Biochemist: A tryptophan, flanked by a tyrosine and a glutamine, sits in a strand of our target, coenzyme PQQ synthesis protein D (PqqD) from Actinomycetes. The binder is a nanobody, numbered sequentially along its chain.

Target: MADIALSPFVTMIESEDGMVFLNQRTGRYWQLNGTGSEVVRLLLSGETVESAASRLQEKYPEASGQAVSDVRTLVRRLQAAKLLAR

Starting nanobody: EVQLVESGGGLVQAGGSLRLFCAASGFTLSNYNVAWLRQAPGKRREWVAMIFYDGNTNYADSVKDRFTISRDNAKNTVSLQMNSLKPEDTAIYFCAALKALSGGAGESYVHWGQGTQVTVSS

Modelled complex:
Amino acid sequence: MADIALSPFVTMIESEDGMVFLNQRTGRYWQLNGTGSEVVRLLLSGETVESAASRLQEKYPEASGQAVSDVRTLVRRLQAAKLLAR
Amino acid sequence: EVQLVESGGGLVQAGGSLRLFCAASGFTLSNYNVAWLRQAPGKRREWVAMIFYDGNTNYADSVKDRFTISRDNAKNTVSLQMNSLKPEDTAIYFCAALKALSGGAGESYVHWGQGTQVTVSS
């Protein structure tokens, strides 16, 4: 699986419960809250989609049946918005 | 009519302090993350500080420990206290309000101010 990284012109601004991406080329902003920001932190640190999903399932067991699909969907959305690169 | 207006800029000597304000009309800042950015002549706009809707803050390394961002929801404002100013801090300062999303993730509509000039003389 290819490593997940920020796109070259994107600044990521973090808080405990969220993050904001600023695309310095376009001037557009994108936001993540809560669990999404936690997942992105794991992926940027080098975790796989499967490992990040496993951690999500441990923390939120009532949502466990969809965790891998949810993480993949989030990654695709962020890549489509040009916030994450391969 | 939706507006975001910066104020408090001016000329100050190095080592001095200024306090900038960002005031919203036509919308309520309480559900917004608010950022300060700045742009020096001939340079790209750079992020300075952010206060999230929940009160958490983050700062660019170049201003950490000198600048403080604060929110006053009752007055519908965000402020930036700038201490120990340096000539490198000379720029037009902009505030930007990004609506906090309840649904997890998405592109935010951004309200921008017109900017306020800060000039730090040596």

How are variants judged?

Structural biologist: Every structure and every effect on binding here comes from computation, with nothing measured. Each variant is built on and compared with the template, the best design so far.

Biochemist: What do M50P and F52Y in CDR2 do, together with L98F in CDR3?

Structural biologist: Predicted binding is reduced. Neither this variant nor the starting nanobody is placed reliably on the target, so contacts cannot explain it.

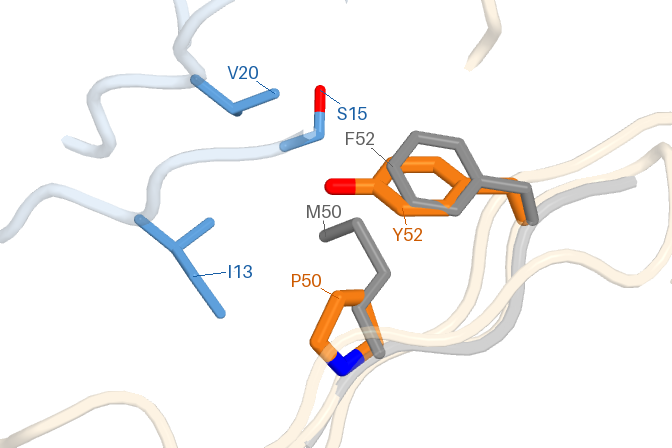
F52Y and M50P near target Ile13, Ser15 and Val20, with the old binder overlaid on the new pose, old side chains gray, new ones orange and target residues blue. Here and below, any dashes link polar atoms that lie close in one sampled model; the text goes by what most predictions agree on, which may be fewer bonds.

Biochemist: And N56I in CDR2, with L98S and A100I in CDR3?

Structural biologist: That scores below the template. The placement stays uncertain, and no single substitution can be blamed.

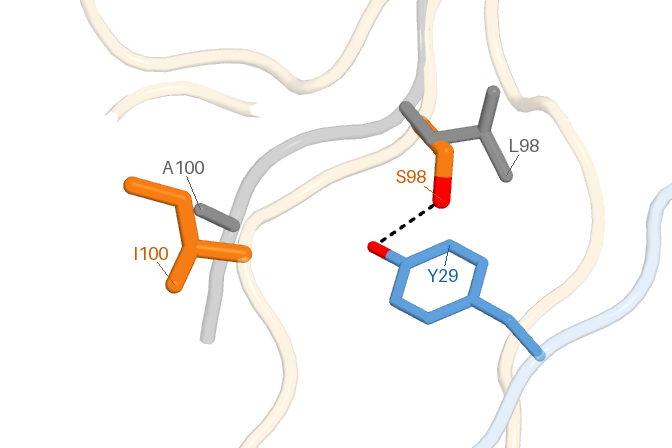
L98S and A100I near target Tyr29, with the old binder overlaid on the new pose.

Biochemist: What about G104I in CDR3?

Structural biologist: Predicted binding is essentially unchanged. Ile104 rests against target Asn33 and their backbones share a hydrogen bond, but the starting design remains the template.

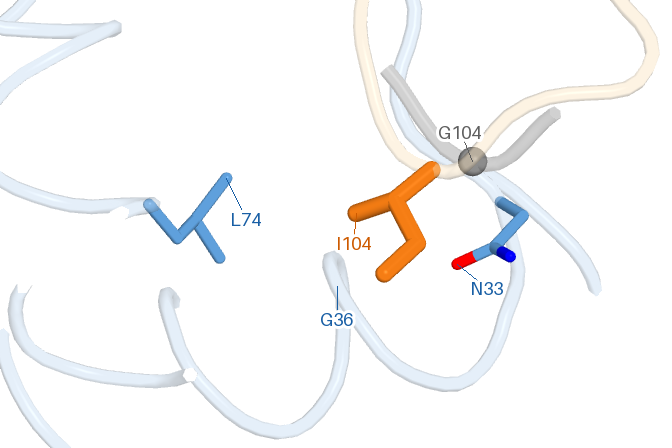
G104I with target Asn33, Gly36 and Leu74.

Biochemist: S108G, further along that loop?

Structural biologist: It scores about level with the template. Removing the serine side chain leaves the binding mode unresolved.

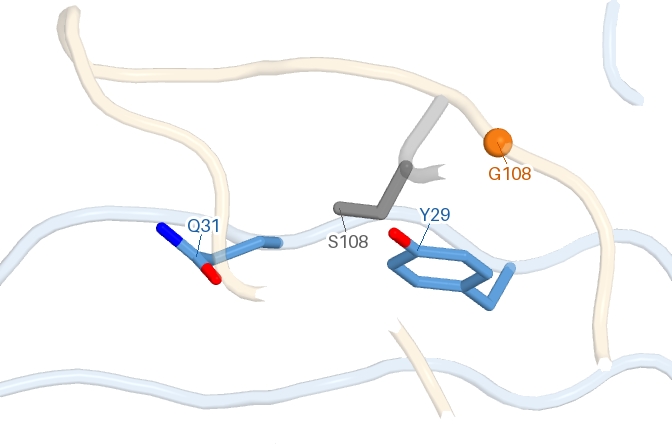
S108G with target Tyr29 and Gln31.

Biochemist: What does A105F in CDR3 do?

Structural biologist: Predicted binding is greatly improved, and this becomes the template. The nanobody now has a well-defined placement, with Phe105 nestled among target Trp30, Leu32, Arg77, Leu78 and Leu83, and its backbone hydrogen-bonded to Arg77. The ring probably anchors the loop by filling a largely hydrophobic pocket between strand and helix, for which alanine is too small.

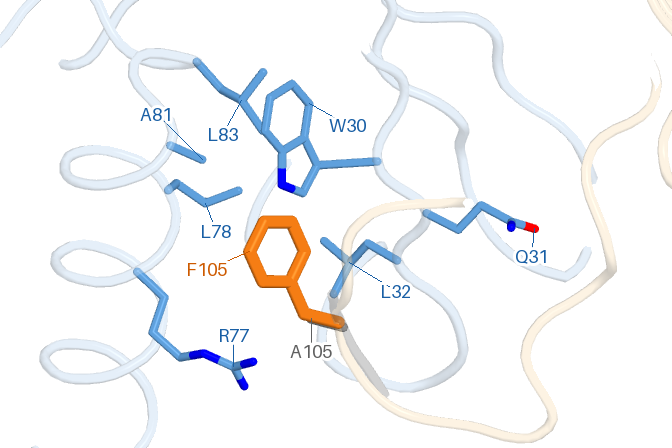
A105F with target Trp30, Leu32, Arg77, Leu78 and Leu83.

Biochemist: How about F52N, E107Q and S108N together?

Structural biologist: Predicted binding is much weaker, and the placement becomes uncertain. In the template, Phe52 covers target Ile13, Glu14, Ser15 and Val20, Glu107 forms a salt bridge with target Arg28, and Ser108 hydrogen-bonds to target Tyr29 and Gln31. Losing the ring or the charge could matter, but this variant cannot separate the effects.

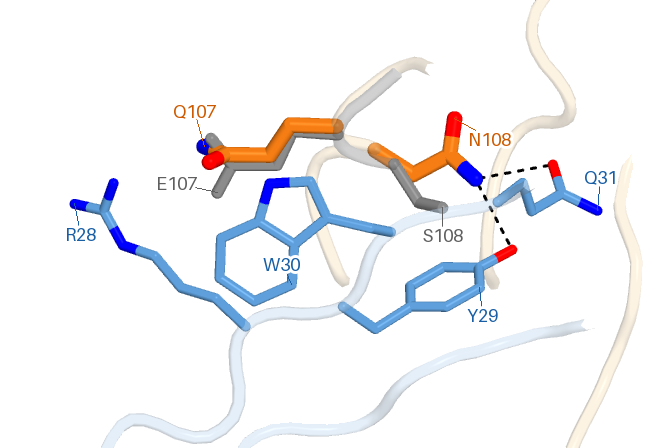
S108N and E107Q with target Arg28, Tyr29, Trp30 and Gln31.

Biochemist: What happens with F105V?

Structural biologist: It scores far below the template, with no dependable binding mode. Valine is hydrophobic but presumably too short to span the pocket from target Trp30 to Leu78 and Leu83 as phenylalanine does.

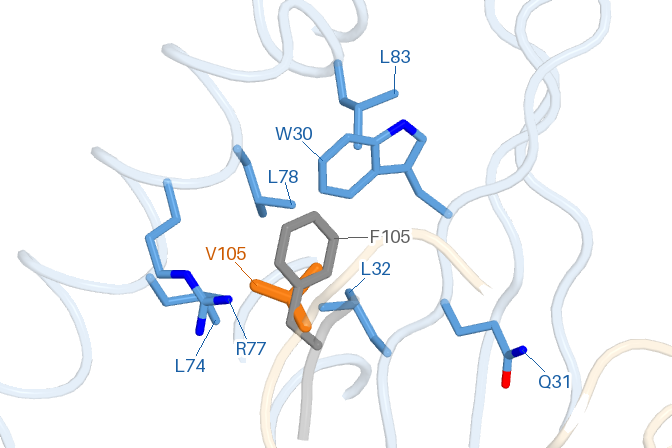
F105V with target Trp30, Leu32, Leu78 and Leu83.

Biochemist: And N58F in CDR2?

Structural biologist: It is predicted to weaken binding sharply. Asn58 hydrogen-bonds to the backbone of target Glu14. Phe58 lies against target Ile13, Glu14 and Ser15 but cannot make that bond, and binder Phe52 loses contact with Glu14. Added nonpolar surface seems a poor exchange for that polar link.

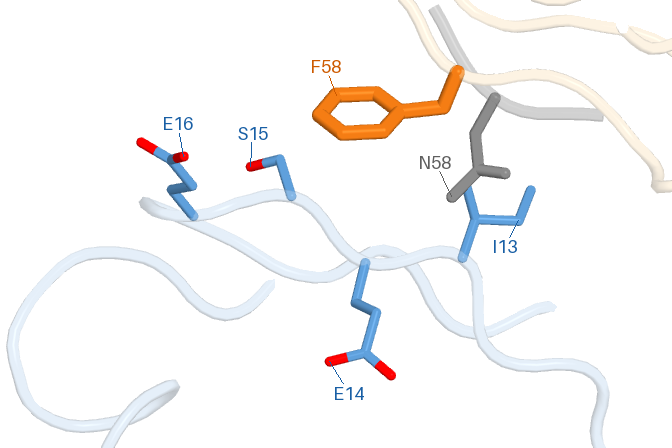
N58F with target Ile13, Glu14 and Ser15.

Biochemist: K99H, in CDR3?

Structural biologist: Predicted binding is about the same. Both residues hydrogen-bond to target Gln31 through their backbone, which may be why the swap matters little. Lys99 stays.

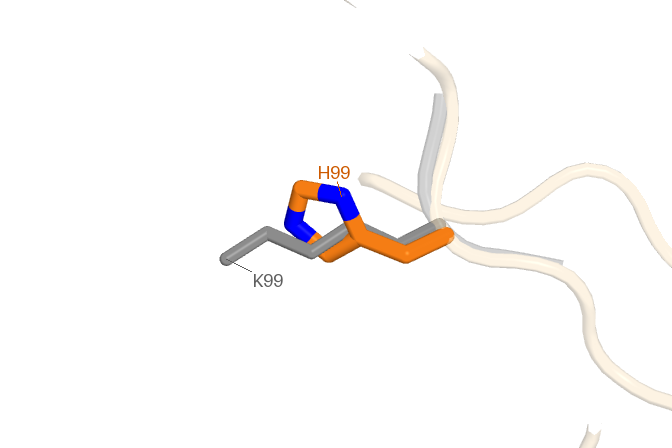
K99H, with no target residue close enough to be drawn.

Biochemist: What does G106I do in that loop?

Structural biologist: Predicted binding is greatly reduced. Gly106 pairs backbone to backbone with target Gln31, whereas the variant cannot be placed reliably. A branched side chain may crowd that close approach or disfavor the loop's shape.

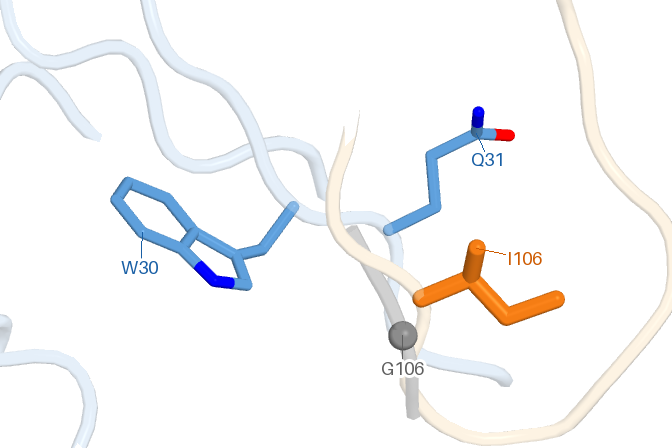
G106I with target Trp30 and Gln31.

Biochemist: And F105W?

Structural biologist: Predicted binding is far weaker. Trp105 still meets target Trp30, Leu32, Arg77 and Leu78, but loses the Leu83 contact and the backbone bond to Arg77. Other contacts shift too: binder Asn33 switches its hydrogen bond from target Gln31 to Tyr29, and binder Leu101 loses its bond to target Asn33. The larger ring apparently fits only by displacing the nanobody.

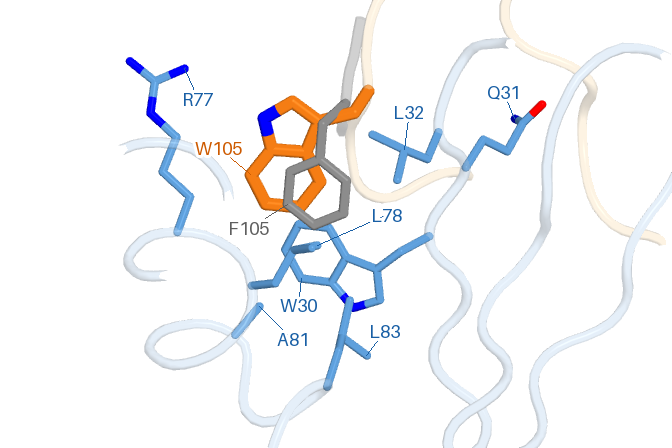
F105W with target Trp30, Leu32, Arg77, Leu78 and Leu83.

Biochemist: What about E107W in CDR3?

Structural biologist: It scores far below the template. Glu107 lies against target Trp30 while pairing with Arg28, and with tryptophan no clear placement emerges. Lost charge and added bulk may both contribute.

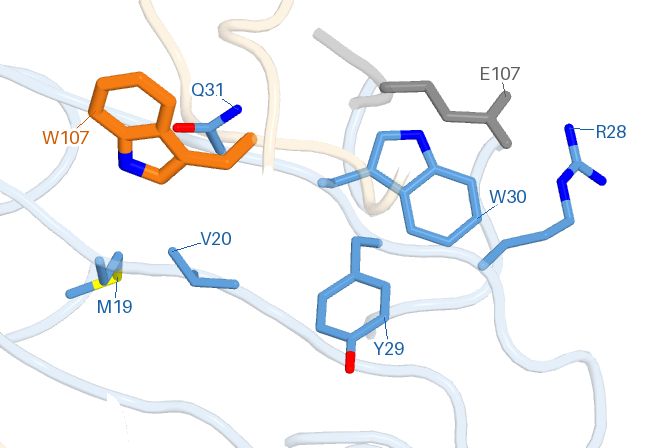
E107W near target Arg28 and Trp30, with the variant overlaid on the earlier design's pose.

Biochemist: F52W, back in CDR2?

Structural biologist: Predicted binding is reduced. Trp52 keeps target Ile13, Ser15 and Val20, gives up Glu14 and reaches Gly18 and Met19, while binder Asn58 picks up Ile13. Despite the wider reach, this patch seems to suit phenylalanine's shape better.

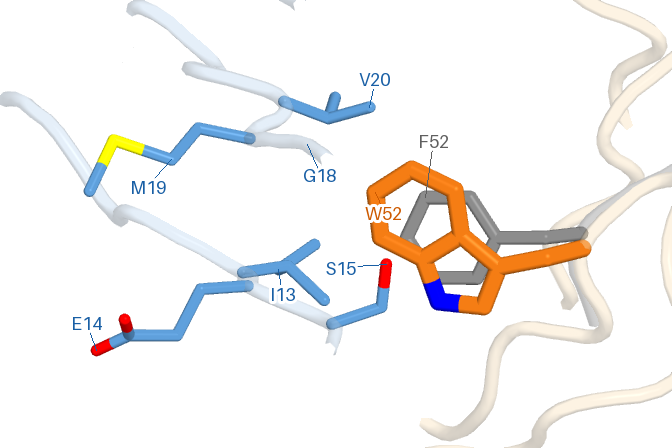
F52W with target Ile13, Ser15, Gly18, Met19 and Val20.

Biochemist: How do F105R, G106T and E107K fare together?

Structural biologist: They are predicted to weaken binding greatly, and the binding mode is no longer defined. A charged residue replaces the pocket ring, the glycine beside target Gln31 gains a branched side chain, and the partner of target Arg28 turns positive. Any of these could contribute.

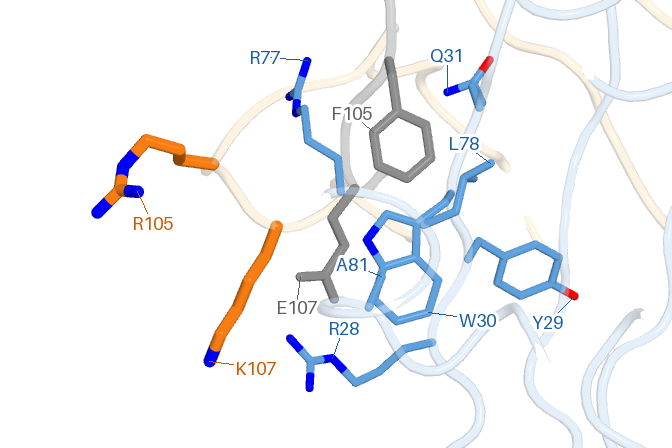
F105R and E107K near target Arg28, Trp30 and Arg77, with the variant overlaid on the earlier design's pose.

Biochemist: And Y109K in CDR3?

Structural biologist: Predicted binding is stronger, so Lys109 joins Phe105 in the template. Neither tyrosine nor lysine here touches the target consistently, so the contacts leave the gain unexplained.

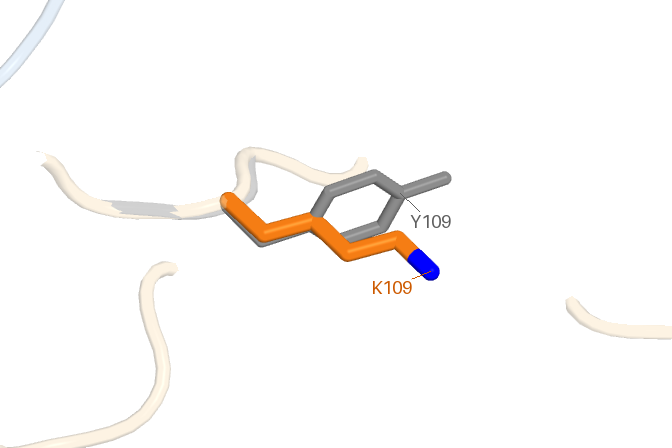
Y109K, with no target residue near enough to be shown.

Biochemist: What does E107R do?

Structural biologist: It scores below the template. Arg107 keeps the contact with target Trp30 and lies against Arg28, but the salt bridge gives way to neighboring positive charges. Repulsion is a likely cost, and every variant lacking this glutamate so far has lost ground.

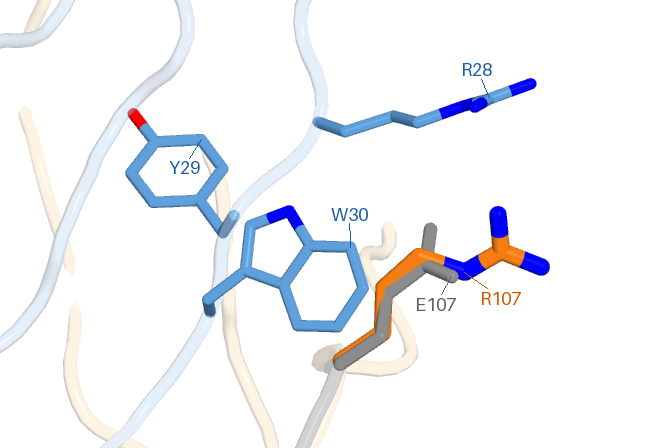
E107R with target Arg28, Tyr29 and Trp30.

Biochemist: What about D54S in CDR2, with A100V and G104I in CDR3?

Structural biologist: Predicted binding is improved, and all three enter the template. Asp54 sits near target Asp17, another negative charge, whereas Ser54 hydrogen-bonds to it. Binder Tyr53 and Asn56 now engage Asp17 too, and binder Leu37 reaches target Tyr29. Val100, like alanine, only grazes target Gln31. Ile104 keeps glycine's backbone bond to target Asn33 and adds packing there, though binder Leu101 loses its bond to that residue. Relief of repulsion is a plausible cause, since G104I alone is neutral in the starting design, but no variant isolates D54S.

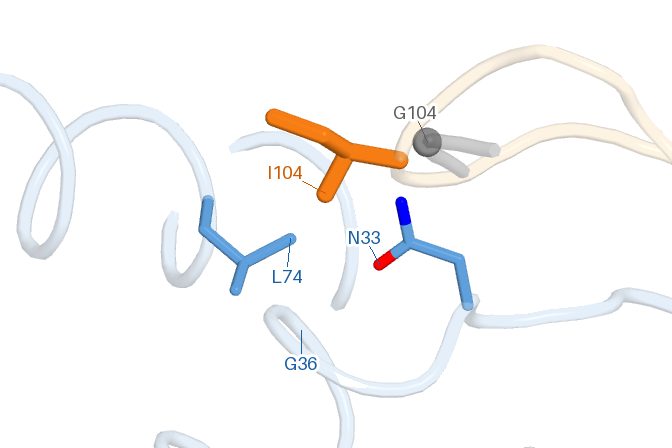
G104I beside target Asn33, Gly36 and Leu74.

Biochemist: And S108N alone?

Structural biologist: Predicted binding is roughly unchanged, so Ser108 stays. Asn108 preserves the backbone pairing and packing with target Tyr29, and hydrogen-bonds to the backbone of Gln31. Binder Leu101 gains a bond to Gln31, while binder Asn33 and Lys99 lose theirs and Leu37 leaves Tyr29. These changes may offset each other.

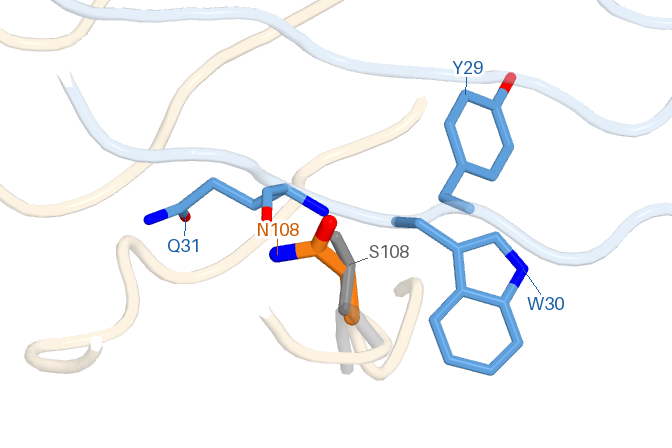
S108N with target Tyr29, Trp30 and Gln31.

Biochemist: Which design is best overall?

Structural biologist: The one carrying D54S, A100V, G104I, A105F and Y109K. Its predicted binding is far stronger than the starting nanobody's, and its interface is modelled with confidence.

Its sequence: EVQLVESGGGLVQAGGSLRLFCAASGFTLSNYNVAWLRQAPGKRREWVAMIFYSGNTNYADSVKDRFTISRDNAKNTVSLQMNSLKPEDTAIYFCAALKVLSGIFGESKVHWGQGTQVTVSS

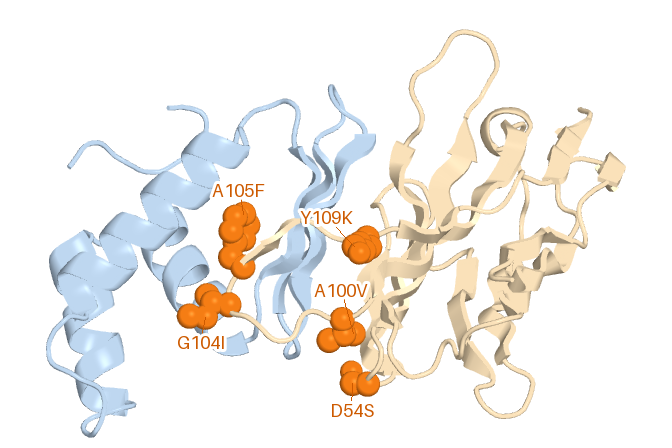
The whole final complex, with the target pale blue, the binder pale orange and side chains that differ from the start as orange spheres.

Biochemist: So what does this target want from a binder?

Structural biologist: The predictions favor a CDR3 running along the target's Tyr29 to Asn33 stretch, paired through the backbone at binder positions 104, 106 and 108. Above all, they favor phenylalanine at 105 for the pocket beside target Trp30, then glycine at 106 and glutamate at 107 opposite target Arg28. Binder Leu37, Leu98, Val110 and Trp112 surround target Tyr29, though none is varied alone.

In CDR2, they favor phenylalanine at 52 over target Ile13 and Val20, asparagine at 58 for the Glu14 backbone and, more tentatively, a small neutral hydrogen-bonding residue at 54 beside Asp17. Histidine at 99 and asparagine at 108 are tolerated. They argue against valine or tryptophan at 105, a branched side chain at 106, tryptophan or positive charge at 107, a larger ring at 52, and trading the hydrogen bond at 58 for aromatic bulk.